# Tuning a minibinder against a Dermacoccaceae antitoxin

The target, the antitoxin protein of a Dermacoccaceae toxin-antitoxin system: MTDQTGKPNDSEQDAATDAAQNVVDDVTSYEYSGDKDRIEHKLDEGLDQAGVELDSAEKKRVAQDIDALKDDEGAGTPDVERARPKE

The starting design, a 91-residue minibinder: SPDAGLTPRERRIRRYRMIARMLAKRHRRNLLRRAEHRYPDVARENADKVARIRELVDELVDNPELKDEIRSILEEIGSEKFYKLMKNVLR

Here is the predicted structure of the unmutated complex.
């Protein structure tokens, strides 16, 4: 079913968001030395490989939340609110 | 043929789901590895239970009812710290 506006439909949006959530879960599952730049790079790499993207503000929040887990191991992985297909 | 009869949009959705599935398995394996690394005494004392969890985490994506078995094993291990690191497996 082709969206006349060219924008993803709800099913594609949901699948993209689920894939992005699993990218975030995957990045969160590795131990990092506390290097925020490395976490952000791994997040960018994973999202690119999955073919999805996050808004800049959400990506920044997610990276900050992943970095903060080093001080609170039980906080759990950050939630992704919305992702979209990457062009 | 896995792509036969799919529209471009349907192929993208299928790819997202395949990627999500692969990543779910990988991150669950990583969570177990991290828990073993952080609490090696707990892992050694409970080696058989940890080996069972390792078997179950790969099957969880296709068998979500196995969360109950993993939870029960974690409770038998009895380490709150170990359980806390494994909590996202049960998410």
């Amino acid at each position: 079913m082709t969206d006349q506006t060219g924008k993803p439909n709800d099913s594609e949006q949901d699948a993209a968001t689920d894939a992005a959530q699993n990218v975030v879960d995957d990045v969160t599952s590795y131990e990092y030395s506390g290097d925020k730049d490395r976490i952000e790079h791994k997040l960018d790499e994973g999202l690119d490989q999955a073919g999805v993207e996050l808004d800049s503000a959400e990506k920044k929040r997610v990276a900050q939340d992943i970095d903060a887990l080093k001080d609170d191991e039980g906080a759990g992985t950050p939630d992704v609110e919305r992702a979209r297909p990457k062009e | 043929s896995p792509d036969a009869g799919l529209t471009p949009r349907e192929r993208r959705i299928r790819r997202y789901r395949m990627i999500a599935r692969m990543l779910a398995k990988r991150h669950r394996r990583n969570l177990l590895r991290r828990a073993e690394h952080r609490y090696p005494d707990v892992a050694r004392e409970n080696a058989d239970k940890v080996a069972r969890i390792r078997e179950l985490v790969d099957e969880l994506v296709d068998n979500p009812e196995l969360k109950d078995e993993i939870r029960s094993i974690l409770e038998e291990i009895g380490s709150e710290k170990f359980y806390k690191l494994m909590k996202n497996v049960l998410r």

The site was an acidic, largely helical surface running from around the target's Glu12 to Glu31, with additions from the Ala50 region and the C-terminal stretch. The binder met it mainly with helix 1, aided by helix 5 and its tail. All structures and binding effects here were computed, not measured in a laboratory.

Each candidate was built on the best design so far, called the template. Mutated residues belong to the binder, and the residues they contact belong to the target.

## Candidate 1: R12H and I13M

In helix 1, Arg12 formed a salt bridge with the target's Glu12, and Ile13 rested against Ser11 and Glu12. Where R12H and I13M were made, predicted affinity fell sharply. The binder could not be placed reliably. Histidine is shorter than arginine and mostly neutral, and methionine is more flexible than isoleucine, but their effects could not be separated.

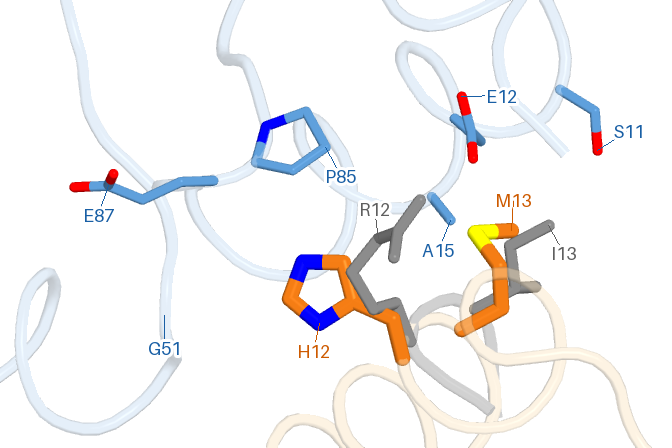
R12H and I13M near the target's Ser11 and Glu12, with old side chains gray, new ones orange and target residues blue. Each close-up shows one of several predicted models, with close polar atoms joined by dashes; the discussion ignores those that don't recur across predictions.

## Candidate 2: L23R and L85S

Leu23, midway along helix 1, nestled against Asn22, Val23 and Asp26, while Leu85 in helix 5 touched Glu73. Binding was evaluated for L23R with L85S, which hurt it badly in the prediction. No dependable complex emerged. Both mutations made a hydrophobic side chain polar, and either could have been responsible.

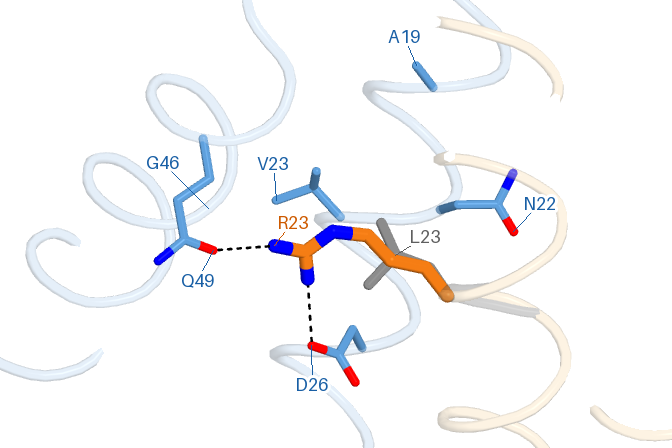
L23R beside the target's Asn22, Val23 and Asp26.

## Candidate 3: I13R and L23M

Ile13 lay against Ser11 and Glu12, and Leu23 against the patch around Val23. When introduced together, I13R and L23M severely impaired predicted binding, leaving the binder's position uncertain. Methionine is usually a mild replacement for leucine, but the accompanying arginine made it impossible to judge here.

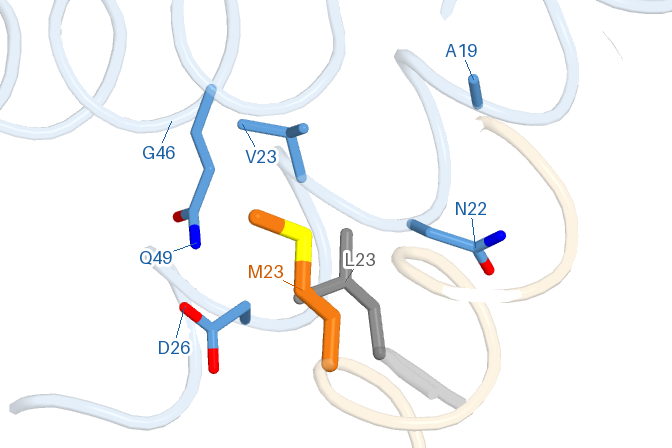
L23M with the target's Asn22, Val23 and Asp26.

## Candidate 4: Y16R

Tyr16 in helix 1 covered a nonpolar patch of Ala15, Ala16, Val52 and Pro85. Versus the template, the Y16R variant was predicted to be much the weaker binder. Arg16 still touched Pro85 and hydrogen-bonded to the Gly51 backbone, but left Val52 and the alanines. A charged group probably suited this hydrophobic spot poorly, despite the target's overall acidity.

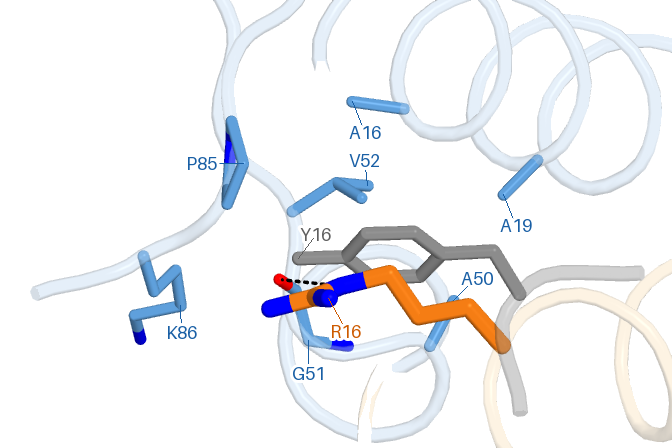
Y16R near the target's Ala16, Gly51, Val52 and Pro85.

## Candidate 5: R38L

Arg38, far along helix 1, formed salt bridges with Glu31 and Glu73. Checked in silico, R38L looked like a downgrade. Leu38 only grazed Glu73, and although the binder's Arg34 picked up a salt bridge there, this evidently did not compensate. The likely cost was losing a polar partner for Glu31.

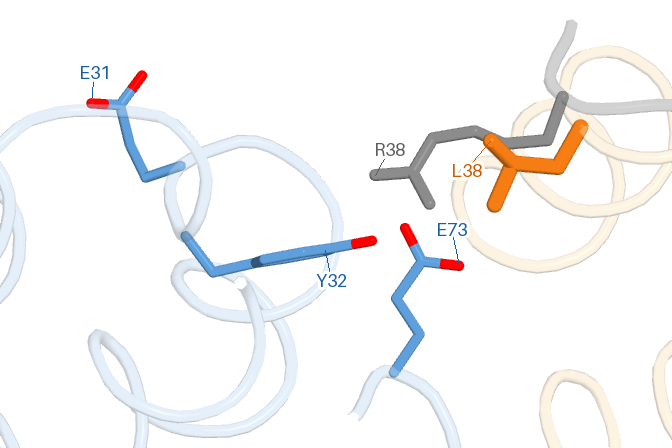
R38L near the target's Glu31 and Glu73.

## Candidate 6: A20F

Ala20 in helix 1 sat close against Asp18 and Asn22. Where A20F was made, computed affinity dropped steeply, and no trustworthy bound arrangement was found. The two helices probably approached too closely here to admit a phenyl ring.

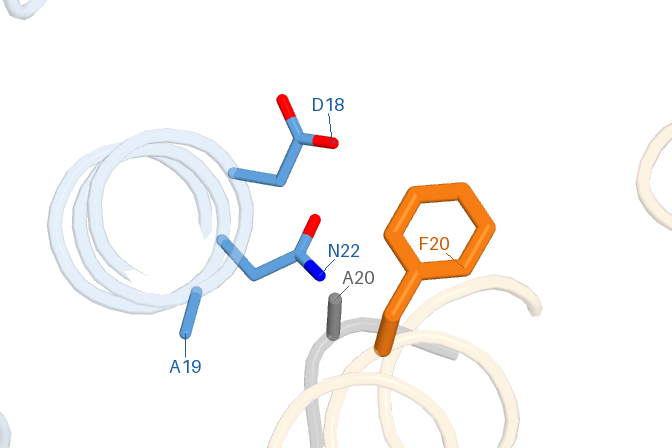
A20F facing the target's Asp18, Ala19 and Asn22.

## Candidate 7: L31H

Leu31 in helix 1 touched only Ser29. Binding was evaluated for L31H, which was predicted to help. His31 reached Thr28 as well as Ser29. Elsewhere, the binder's His27 gained a hydrogen bond to Asn22 and Arg9 gained one to the Lys7 backbone, while Arg91 lost its bond to Thr77. A polar ring plausibly suited these hydroxyl-bearing neighbors better than leucine did. This candidate became the template.

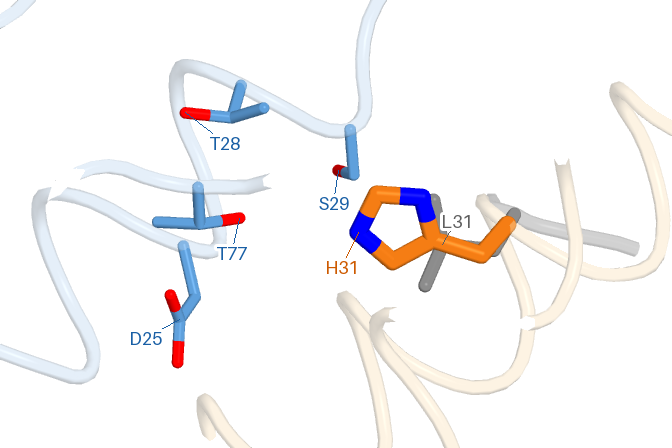
L31H beside the target's Thr28 and Ser29.

## Candidate 8: K84L

Lys84 in helix 5 leaned on Gly74. When introduced into the template, K84L had essentially no effect on predicted binding. Leu84 made the same contact, suggesting that it needed only an aliphatic chain and no charge. The template kept its lysine.

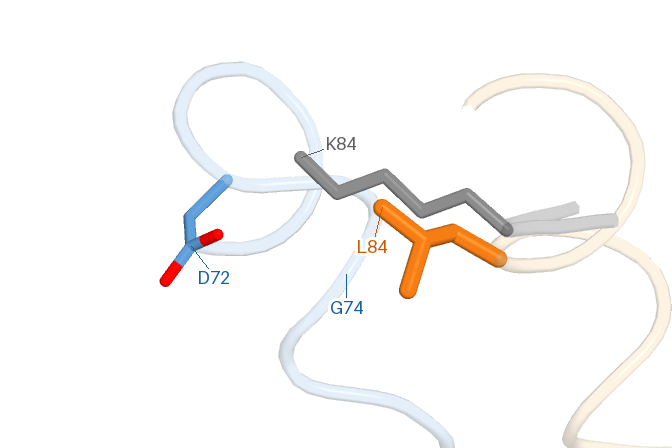
K84L near the target's Asp72 and Gly74.

## Candidate 9: Y16V and H31R

Tyr16 covered Ala15, Ala16, Val52 and Pro85 and, in this template, hydrogen-bonded to the Gly51 backbone. His31 lay against Thr28 and Ser29. Versus the template, the variant with Y16V and H31R was predicted to be the stronger binder.

Val16 kept only the Val52 contact, but the binder's Ile13 now reached Pro85, and Arg17 touched Ala15 and hydrogen-bonded to Ser11. Arg12 lost its salt bridge with the target's Glu12. Arg31 stayed against Ser29 and added hydrogen bonds to Thr28 and the Asp25 backbone. The smaller valine may have let its neighbors settle in while arginine supplied polar reach, though neither could be credited alone. Both were carried forward into the new template.

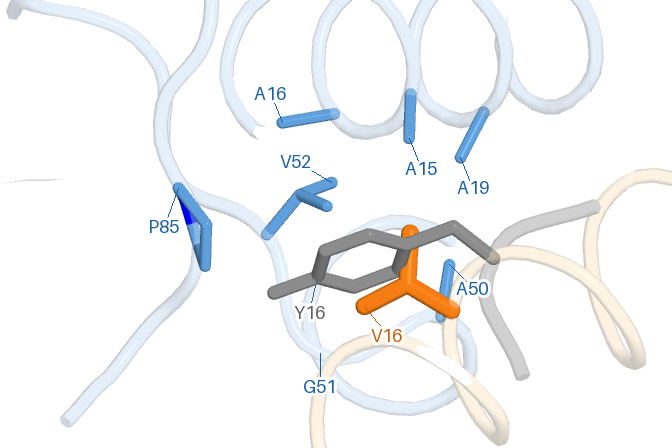
Y16V among the target's Ala15, Ala16, Val52 and Pro85.

## Candidate 10: R12V and R91I

Arg12 now rested against Glu87. Arg91, the binder's last residue, formed salt bridges with Asp25 and Asp79 and hydrogen-bonded to Thr77. Checked in silico, R12V with R91I looked like a major downgrade. Val12 merely brushed Pro85 and Lys86, and Ile91 found no lasting partner. Losing the tail's polar network was a plausible cause, although position 12 may have contributed.

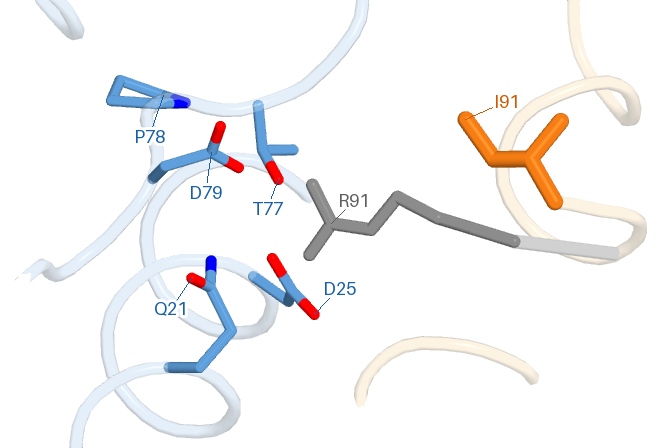
R91I near the target's Asp25, Thr77 and Asp79.

## Candidate 11: A20F

In the current template, Ala20 faced the target's Ala19. Where A20F was made on this background, predicted affinity plunged, again without a reliable complex. The mutations adopted since candidate 6 had apparently opened no room for a ring.

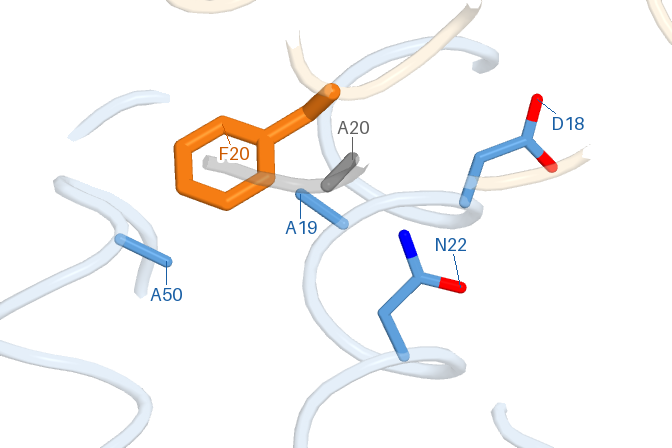
A20F beside the target's Asp18, Ala19 and Asn22.

## Candidate 12: A20Y and H27Y

Ala20 touched Ala19, while His27, two helical turns along, hydrogen-bonded to Asn22 and lay against Asp25 and Asp26. Binding was evaluated for A20Y with H27Y, which was computed to hurt it greatly. The binder's placement became unclear. Given the phenylalanine results, crowding at position 20 could have been enough, so the effect of Tyr27 remained unknown.

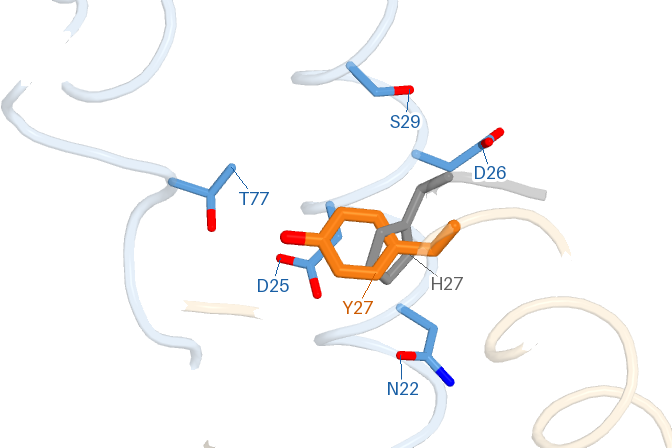
H27Y near the target's Asn22, Asp25 and Asp26.

## Candidate 13: N88Q

Asn88 in helix 5 hydrogen-bonded to Thr77. When introduced into the template, N88Q left predicted binding about the same. Gln88 preserved the bond and also rested against Thr77, so either amide seemed adequate. The template retained asparagine.

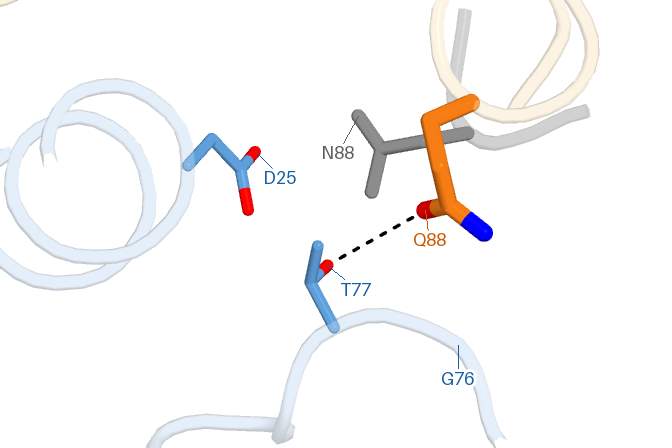
N88Q next to the target's Gly76 and Thr77.

## Candidate 14: L23A and R31L

Leu23 contacted Asn22, Val23 and Asp26, and Arg31 touched Ser29 and hydrogen-bonded to Thr28 and the Asp25 backbone. Versus the template, the variant with L23A and R31L was expected to bind far more weakly. No credible bound structure resulted. The starting design had been placed on the target with Leu31, which cast suspicion on the shrunken side chain at position 23 without isolating it.

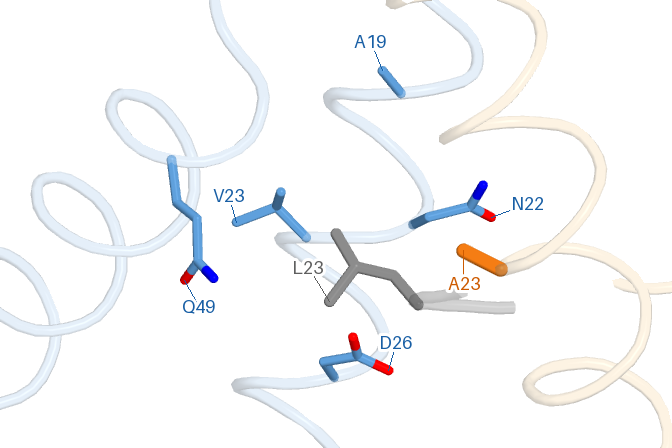
L23A facing the target's Asn22, Val23 and Asp26.

## Candidate 15: L23K

Leu23 sat against Val23, flanked by the polar Asn22 and Asp26. Checked in silico, L23K alone looked like a severe downgrade. Yet Lys23 still touched Asn22 and Val23, formed a salt bridge with Asp26 and hydrogen-bonded to Gln49. The contacts alone did not explain the loss. Perhaps leucine's branched shape fitted especially well, or partly burying a charge cost more than the new bonds repaid.

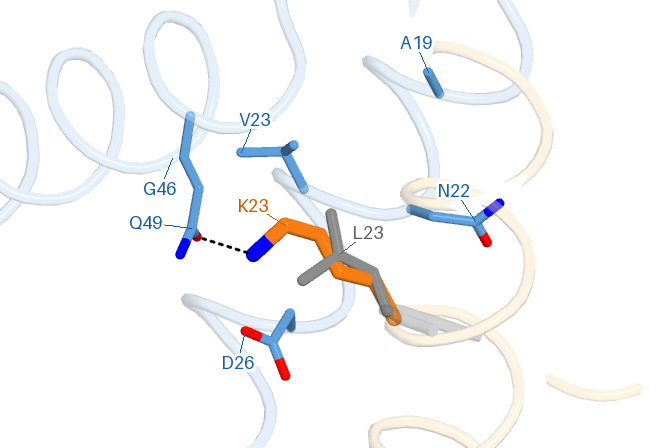
L23K with the target's Asn22, Val23, Asp26 and Gln49.

## Candidate 16: I19L

Ile19 in helix 1 lay against Gln49 and Ala50. Where I19L was made, modelled affinity declined. Leu19 kept Ala50 but lost Gln49, and a new contact between the binder's Val16 and Ala15 did not make up for it. Since these residues are isomers, the position of the branch probably mattered.

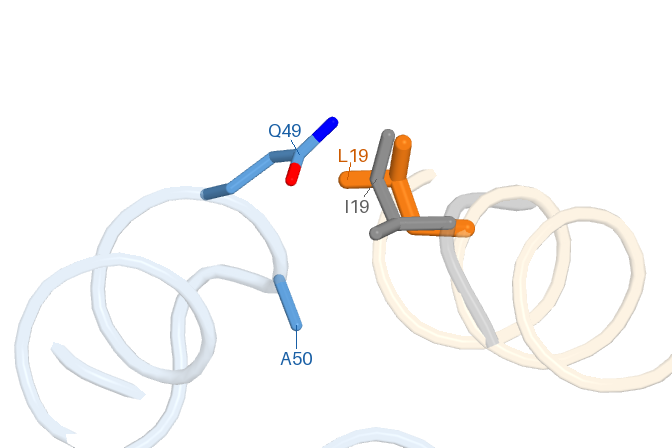
I19L beside the target's Gln49 and Ala50.

## Candidate 17: R17Y and R34E

In helix 1, Arg17 hydrogen-bonded to Ser11 and touched Ala15, while Arg34 hydrogen-bonded to the Thr28 backbone and lay along Glu31. Binding was evaluated for R17Y with R34E, which heavily damaged it in the prediction. Tyr17 made no persistent contact, and Glu34 put a negative charge close to Glu31. The binder's His27 and Arg31 also lost hydrogen bonds to Asn22 and Asp25, respectively. Repulsion and the loss of Arg17's contacts could both have contributed.

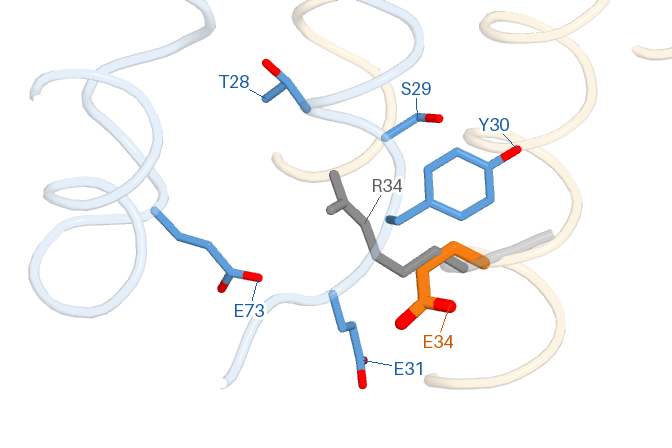
R34E near the target's Thr28, Glu31 and Glu73.

## Candidate 18: R38Y

Arg38 still formed salt bridges with Glu31 and Glu73. When introduced into the template, R38Y made no clear difference to predicted binding. Tyr38 gave up Glu73 but lay against Glu31 and hydrogen-bonded to it. Together with the earlier leucine result, this suggested that a polar link to Glu31 mattered more than charge itself. The template kept arginine.

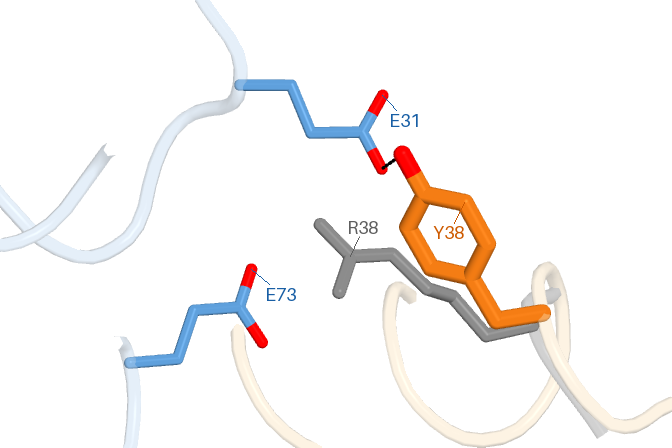
R38Y with the target's Glu31 and Glu73.

## The resulting design

The best design overall was candidate 9, carrying Y16V and L31R, the latter reached by way of histidine. It was predicted to bind better than the starting design, with a confidently modelled interface.

Its sequence: SPDAGLTPRERRIRRVRMIARMLAKRHRRNRLRRAEHRYPDVARENADKVARIRELVDELVDNPELKDEIRSILEEIGSEKFYKLMKNVLR

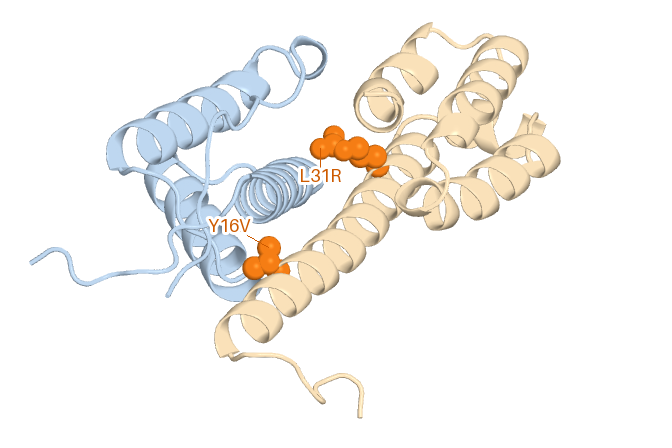
The final complex, with the target pale blue, the binder pale orange and side chains that differ from the start as orange spheres.

## What this target wants from a binder

The predictions favored a snug, nonpolar center on the binder's helix 1: valine at position 16 against Val52, isoleucine at 19 against Gln49 and Ala50, a small alanine at 20, and leucine at 23 against Val23.

Around that center, they favored hydrogen-bond donors and positive charges. Position 31 did best as arginine reaching Asp25 and Thr28, in combination with Val16, and position 38 accepted arginine or tyrosine as a partner for Glu31. The binder's Arg17, His27, Arg34 and Arg91 also carried polar contacts, though they were changed only in pairs, while Arg9, Arg26 and Asn30 made theirs untested. Helix 5 was more forgiving, tolerating leucine at 84 and glutamine at 88.

The predictions argued against aromatic bulk at position 20, a purely hydrophobic residue at 38 and, less certainly, an acid at 34. They also disfavored positive charge at 16 or 23, even on so acidic a target and even when it brought new polar bonds.